# Antibody Fv replacements against a plasmid stabilization system protein

The starting design is an antibody Fv whose heavy-chain loops sit against helices and a strand of a plasmid stabilization system protein from Planctomycetota.

Target: MDERPFWFHPDASAEVLVAHDRYGEVTFKLAERFQDELERSRQTITRGPQVWPEYLYGTQRYLLKGFPYFIVYRAVPDRIEIIAVAHERQRPGYWADRTVS

Starting design: VH: QVQLVQSGGGVVQPRRSLRLSCAASGFIFWVIDMHWVRQAPGKGLEWVAVISHDSIDKYYADSVKGRFTVSRDNSKNTLYLQMNSLRAEDTSVYYCARELVVPGLSERDRGALDTWGQGTLVTVSS VL: QPVLTQPPSASGSPGQRVTISCSGSSSNIGSYAVNWYQQLPGTAPKLLIYSNSNRLSGVPDRFSGSKSGTSASLAISGLQSEDEAVYYCAAGDSSSSDYVVFGGGTKLTVL

The two are predicted to dock like this:
């Protein structure tokens, strides 16, 4: 099993917090559901990071179930880098500058 | 409602150990870097430690390096500070705090701490 | 001794403007963004200003921050009695293992 830790780009962390806060403005339960789905998605990606669809700039993407968000990530030898937690209506590749390193 | 609730303070003798806890709620803890800051009675703020959200990067103030260990358990939404070899000068109110995360911050933005715990007093008396 | 230098006290009357200075070096304020905190008696600090001049959400616009070279300043206009507090500046630092450094604090008295 792949046990590489998740590393969040700071802007990806911001996107998570903004999304979570937005759902909390609707209801506490919806924010809880978003958090639970994000945690489930982390576990699923960690089990097999290579199996999910290829995306832009050498990344892969993983769609959150029940939410209009997807995780943009890349697996490198020592970690899984979370480049973006993108709303599906965002311009494709708006996070491209985060992949420089 | 973002909240940090602290526990684990008290009075201890010099050279003993104490573990502080900081329980987070109202935000997704495992994506955020966390800090410890202390304040001696009647004195100013002193930064103590930071731990990255994945626990890979840990940094300590010179005053505590080698004696204090910061850690976190993301499954329990809890931040810890293990304080060993305590000295009288470690007497302080200890605060946990979360790092502000907003778009456009860079490597030049360090330690903007937007949510703080209530503080816990640690008294080291000889 | 705090790494960043602040005057230990400041005062003003209601409605006046007060400026609190924060002085550092090229290894901290010269290289890193400045943050400002307000601490009311018996409470945890509250972030007011981050990234030199950005107000945190909910902070009144009468609080403003600025930075020039190795110095920073917090200005409070339209001073109110509730502004009586201790104010701290903070910045990153590269000259030691201290990832963040604070000023010594400025006690603001509203007359």

Binder residues carry H: (heavy) or L: (light) and are numbered sequentially along each chain; unprefixed residues belong to the target. All structures and outcomes here are computed predictions and may not reflect real binding.

In CDR-H1, H:I28 lies against V16, H20, F34 and Q35, H:W30 against F8, L38, E39 and R42, and H:V31 against F8, S13 and V16. CDR-H2 meets the strand at W7 and F8, while CDR-H3 reaches D11, S13 and A14.

## Trial 1: H:V31->Y and H:I32->L

H:V31->Y with H:I32->L, applied to the starting design, yields a far looser predicted binder. H:V31 makes a backbone hydrogen bond to S13, and H:I32 rests on L17. The variant has no reliable placement; tyrosine may be too bulky here, but neither replacement is tested alone.

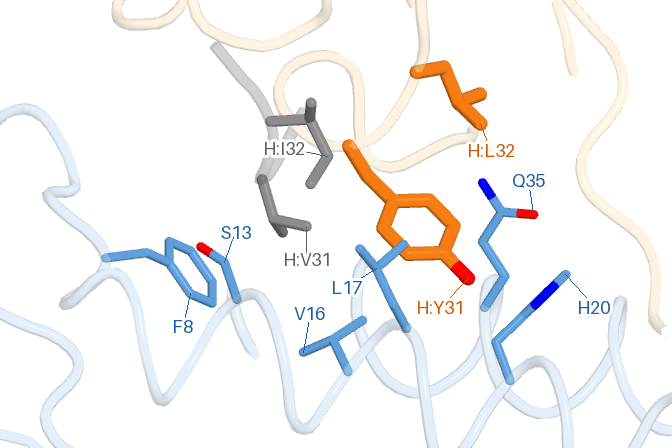
H:V31->Y and H:I32->L near F8, S13, V16 and L17, with old side chains gray, new ones orange and target residues blue. Only one of the repeated predictions is pictured each time, with dashes for its possible hydrogen bonds; only those that persist from model to model count as bonds in the text.

## Trial 2: H:H53->L and H:D54->E

H:H53->L with H:D54->E appears highly detrimental to predicted binding. The histidine lies against W7 and F8 and hydrogen-bonds to the F8 backbone, while the aspartate grazes P5, F6 and W7. Leucine's side chain cannot form that bond, which may help explain why no convincing complex emerges.

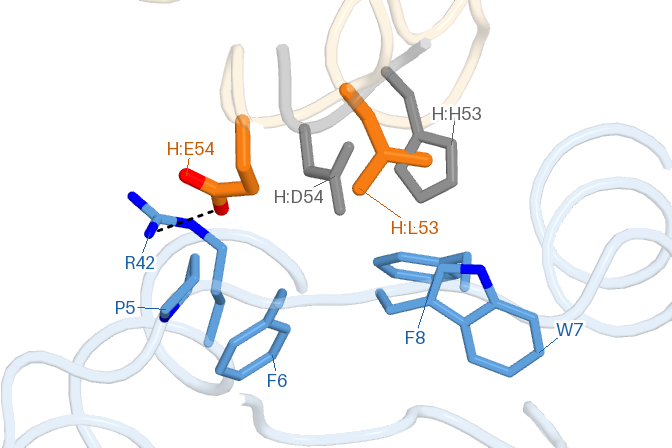
H:H53->L and H:D54->E beside P5, F6, W7 and F8.

## Trial 3: H:W30->F

Incorporating H:W30->F is expected to reduce affinity. Phenylalanine keeps the contacts with F8, L38, E39 and R42, and H:V31 additionally reaches L17. The contacts do not explain the loss, though the smaller ring may fill the site less completely.

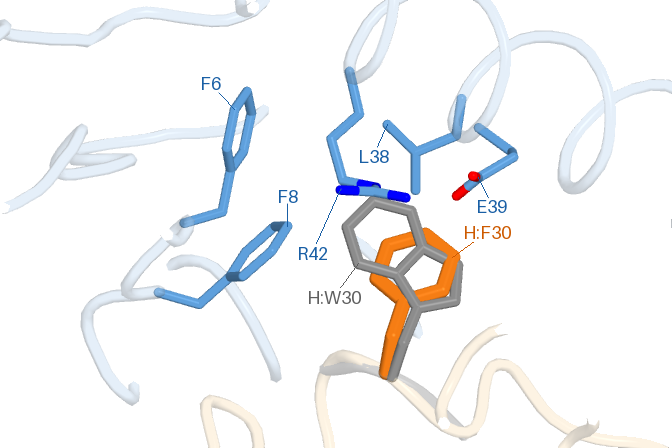
H:W30->F among F8, L38, E39 and R42.

## Trial 4: H:F27->P and H:I32->Q

The variant with H:F27->P and H:I32->Q is a much weaker predicted binder than the working design. Originally H:F27 brushes L17 and H20, and H:I32 leans on L17. The new arrangement is uncertain: proline may distort CDR-H1, or polar glutamine may suit L17 poorly.

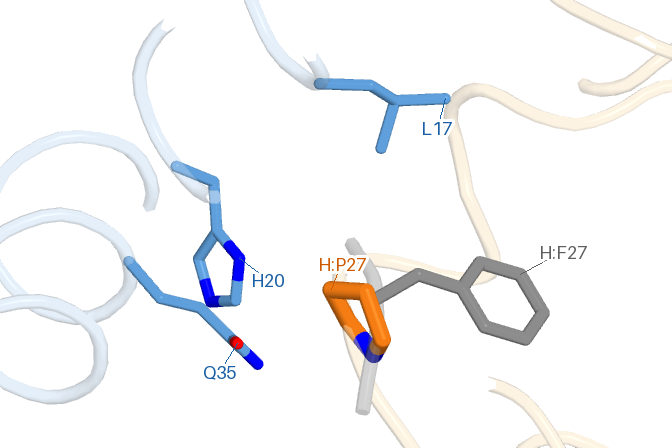
H:F27->P near L17, H20 and Q35.

## Trial 5: H:F27->S and H:V101->I

Taken together, H:F27->S and H:V101->I appear to disfavor binding in the model. Serine trades faint contact with L17 and H20 for faint contact with Q35, and H:I28 loses F34. In CDR-H3, isoleucine keeps S13 and A14 and adds L17, as does H:V31. Either the missing ring or the extra bulk could be responsible.

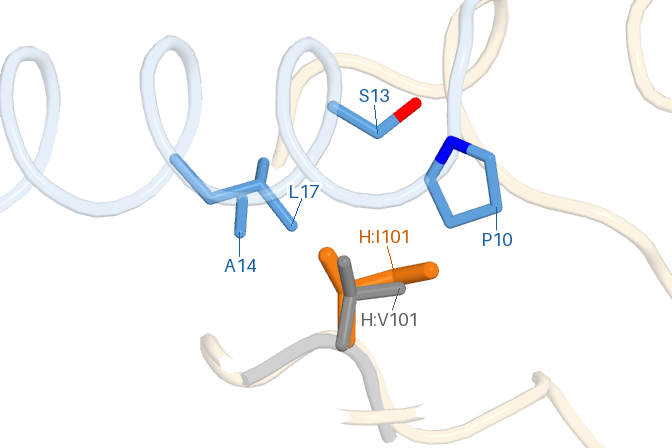
H:V101->I beside S13, A14 and L17.

## Trial 6: H:G26->D and H:D54->L

It seems that H:G26->D and H:D54->L, placed in the working design, are very unfavorable to predicted binding. The glycine only skims H20, and the aspartate P5, F6 and W7. The variant cannot be placed with confidence, which these light contacts do not explain.

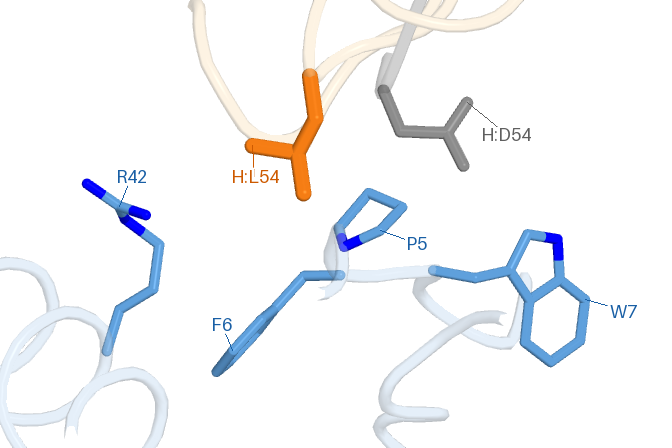
H:D54->L near P5, F6 and W7.

## Trial 7: H:V102->Y

H:V102->Y yields a binder predicted to be about equivalent to the working design, and is not kept. Both side chains merely graze D11 and A14, suggesting that this CDR-H3 position has room for a ring but gains little from it.

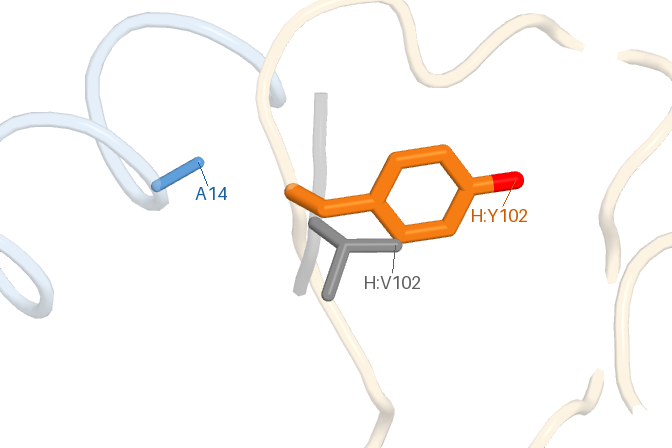
H:V102->Y beside A14.

## Trial 8: H:I28->A and H:V31->I

H:I28->A with H:V31->I appears severely detrimental to modelled binding. No dependable bound structure results. Alanine probably cannot span V16, H20, F34 and Q35 as H:I28 does, while enlarging H:V31 may crowd F8, S13 and V16.

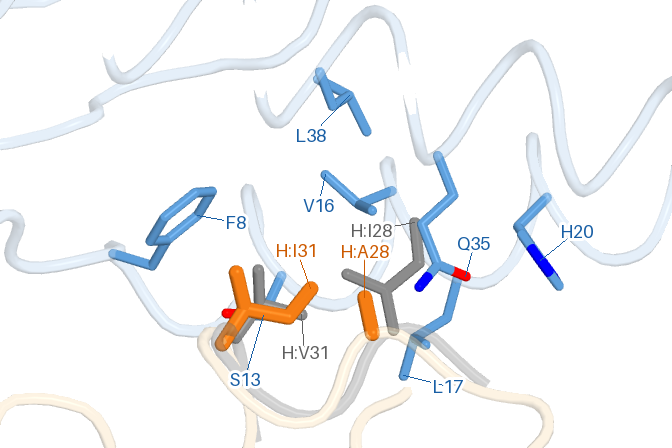
H:I28->A and H:V31->I near F8, S13, V16, H20 and Q35.

## Trial 9: H:W30->F and H:E107->P

Incorporating H:W30->F and H:E107->P is predicted to lower affinity. Phenylalanine retains F8, L38 and E39 but loses R42, while H:V31 gains L17. Neither glutamate nor proline at H:107 steadily engages the target, so the smaller ring, unfavorable by itself, may account for the decline.

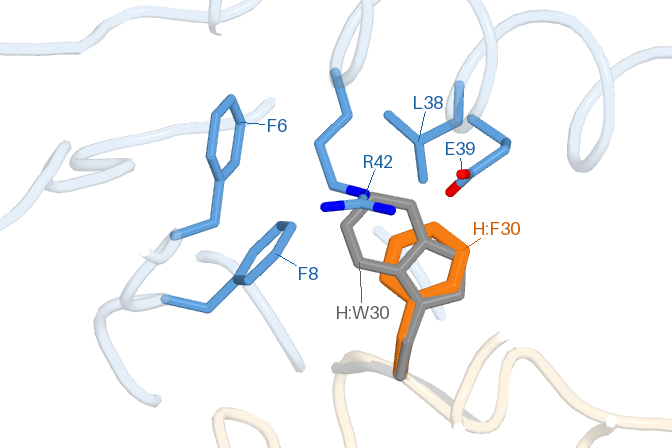
H:W30->F with F8, L38, E39 and R42.

## Trial 10: H:I28->T

As a variant of the working design, H:I28->T is a weaker predicted binder. Threonine holds on to V16 but gives up H20, F34 and Q35. It is probably too short and polar for this largely nonpolar site between helices.

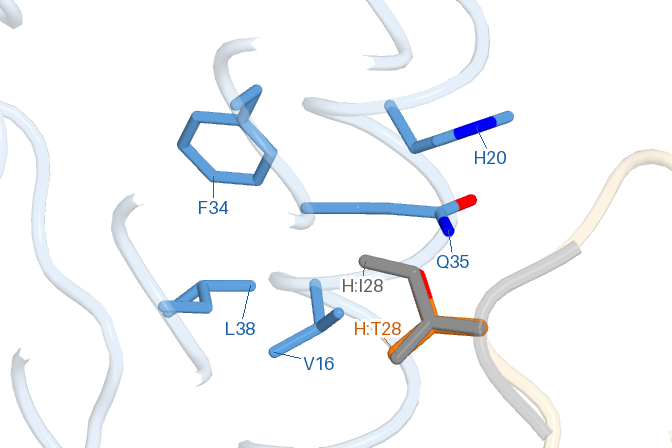
H:I28->T among V16, H20, F34 and Q35.

## Trial 11: H:V101->A

Taken on its own, H:V101->A appears to favor binding in the model, and it enters the working design. Valine touches S13 and A14, alanine only A14. No added contact explains the gain; a smaller side chain may let CDR-H3 settle more comfortably against the helix.

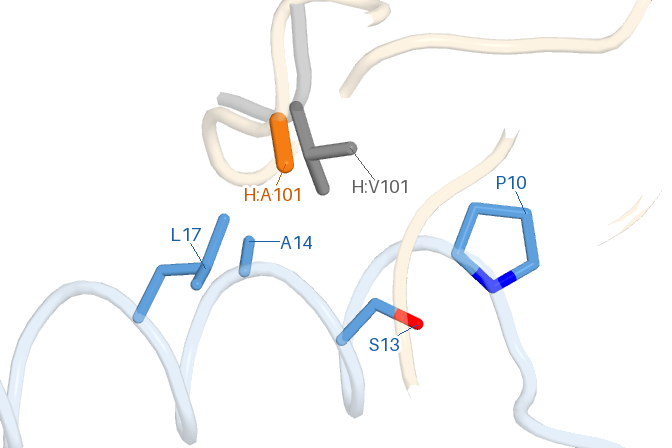
H:V101->A beside S13, A14 and L17.

## Trial 12: H:H53->N and H:I56->V

Placed in the working design, H:H53->N and H:I56->V seem favorable to predicted binding, and both are kept. Asparagine gives up histidine's packing against W7 and F8 but hydrogen-bonds to the backbone of F6 as well as F8, a pairing well suited to an amide. H:V56 meets R79, where isoleucine had no lasting contact. Between them, H:D54 settles against P5 and W7 and forms a salt bridge with R79. The credit cannot be divided between the replacements.

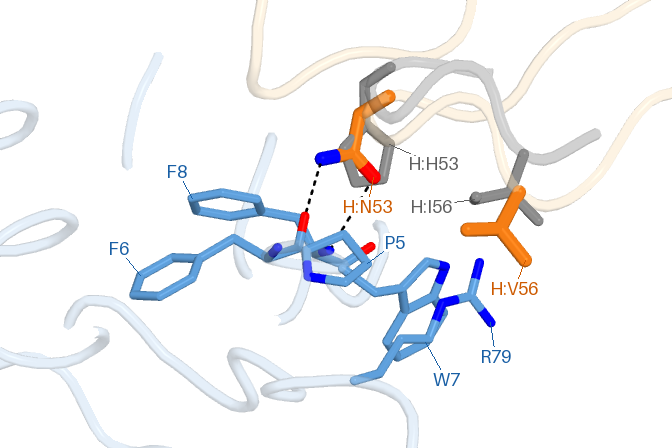
H:H53->N and H:I56->V near F6, W7, F8 and R79.

## Trial 13: H:I28->P and H:W30->R

H:I28->P with H:W30->R, applied to this binder, yields a far looser predicted complex. Proline loses F34, while arginine loses L38 and brings its positive charge close to R42, probably causing repulsion. CDR-H2 also loses its hydrogen bond to F6 and its packing against P5 and R79.

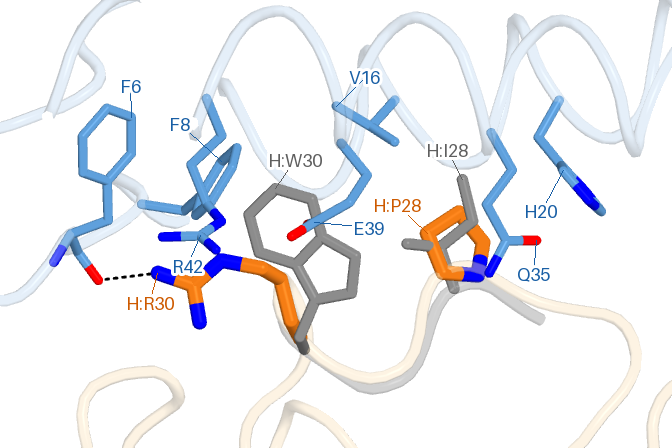
H:I28->P and H:W30->R near F8, V16, H20 and R42.

## Trial 14: H:R98->Y and H:L113->F

H:R98->Y with H:L113->F appears beneficial to computed binding, and both are carried forward. Tyrosine, like arginine, only brushes L17, and neither residue at H:113 steadily touches the target. Elsewhere, H:F27 gains packing with L17, H:D54 with F6 and H:P103 with A14. The benefit may be indirect, through better support of the loops.

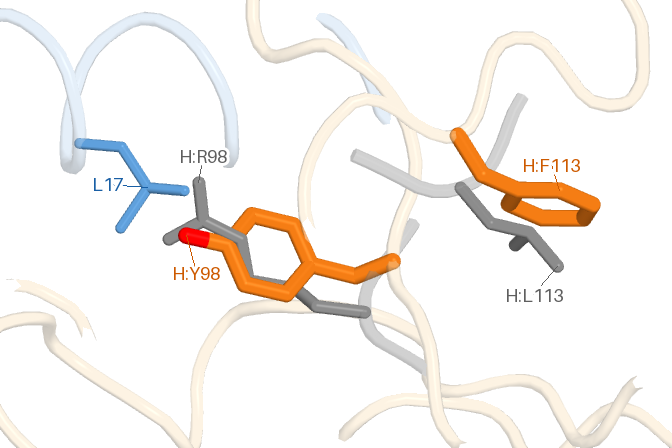
H:R98->Y and H:L113->F shown with L17.

## Trial 15: H:A101->V

Incorporating H:A101->V is expected to reduce affinity. Both residues contact A14 and L17, but with valine H:F27 loses L17 and H:P103 loses E15. As in trial 11, this suggests that bulk here interferes with the fit of the loops.

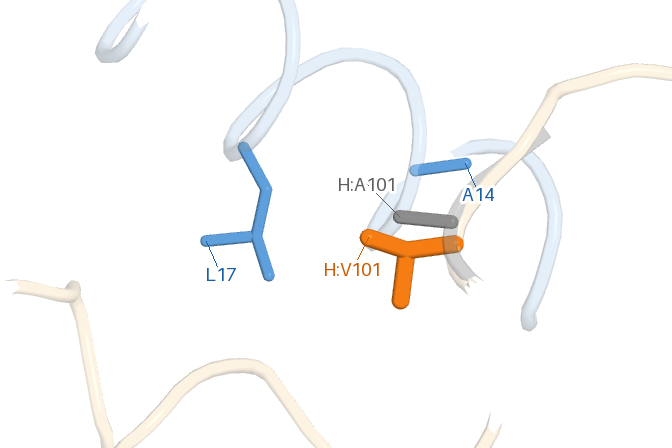
H:A101->V beside A14 and L17.

## Trial 16: H:I28->P and H:W30->F

The variant with H:I28->P and H:W30->F is a much weaker predicted binder than the working design. Proline gains L17 but loses F34 and L38, and phenylalanine exchanges R42 for E39. Although H:V31 adds S13 and L17, H:N53 and H:D54 lose their hold on F6, and H:P103 leaves E15. The disturbance seems to spread beyond CDR-H1.

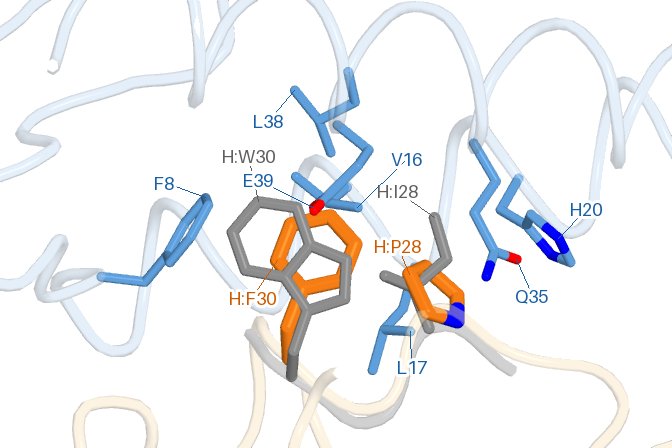
H:I28->P and H:W30->F near F8, V16, L17, L38 and E39.

## The final design

The best design, from trial 14, carries H:H53->N, H:I56->V, H:R98->Y, H:V101->A and H:L113->F. It is predicted to bind far better than the start, with a confidently modelled interface.

Final design: VH: QVQLVQSGGGVVQPRRSLRLSCAASGFIFWVIDMHWVRQAPGKGLEWVAVISNDSVDKYYADSVKGRFTVSRDNSKNTLYLQMNSLRAEDTSVYYCAYELAVPGLSERDRGAFDTWGQGTLVTVSS VL: QPVLTQPPSASGSPGQRVTISCSGSSSNIGSYAVNWYQQLPGTAPKLLIYSNSNRLSGVPDRFSGSKSGTSASLAISGLQSEDEAVYYCAAGDSSSSDYVVFGGGTKLTVL

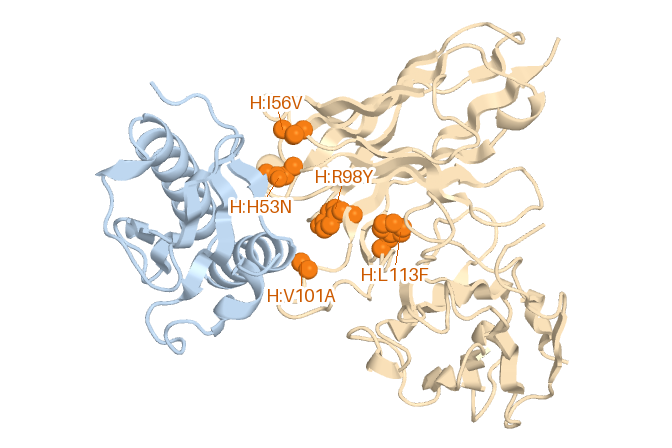
The final complex, with the target pale blue, the binder pale orange and side chains that differ from the start as orange spheres.

## What this target wants

The predictions favor a hydrophobic CDR-H1: H:I28 among V16, H20, F34, Q35 and L38, the large ring of H:W30 against F8, L38 and R42, and compact H:V31 on F8 and V16. Single replacements support H:I28 and H:W30; the evidence for H:V31 comes only from pairs.

Along the strands, they favor an amide at H:53 bonding to the F6 and F8 backbone, with H:V56 against R79 and acidic H:D54 and H:D57 pairing with its charge. In CDR-H3, they favor small H:A101 facing A14 and L17, alongside H:P103 on the helix and the H:G104 backbone bond to D11. The aromatic pair H:Y98 and H:F113 appears to help indirectly.

The predictions discourage shortening H:I28, shrinking H:W30 and enlarging H:A101. Proline at H:27 or H:28, positive charge beside R42, larger residues at H:31 and leucine at H:53 or H:54 also look unfavorable, although each is seen only in combination.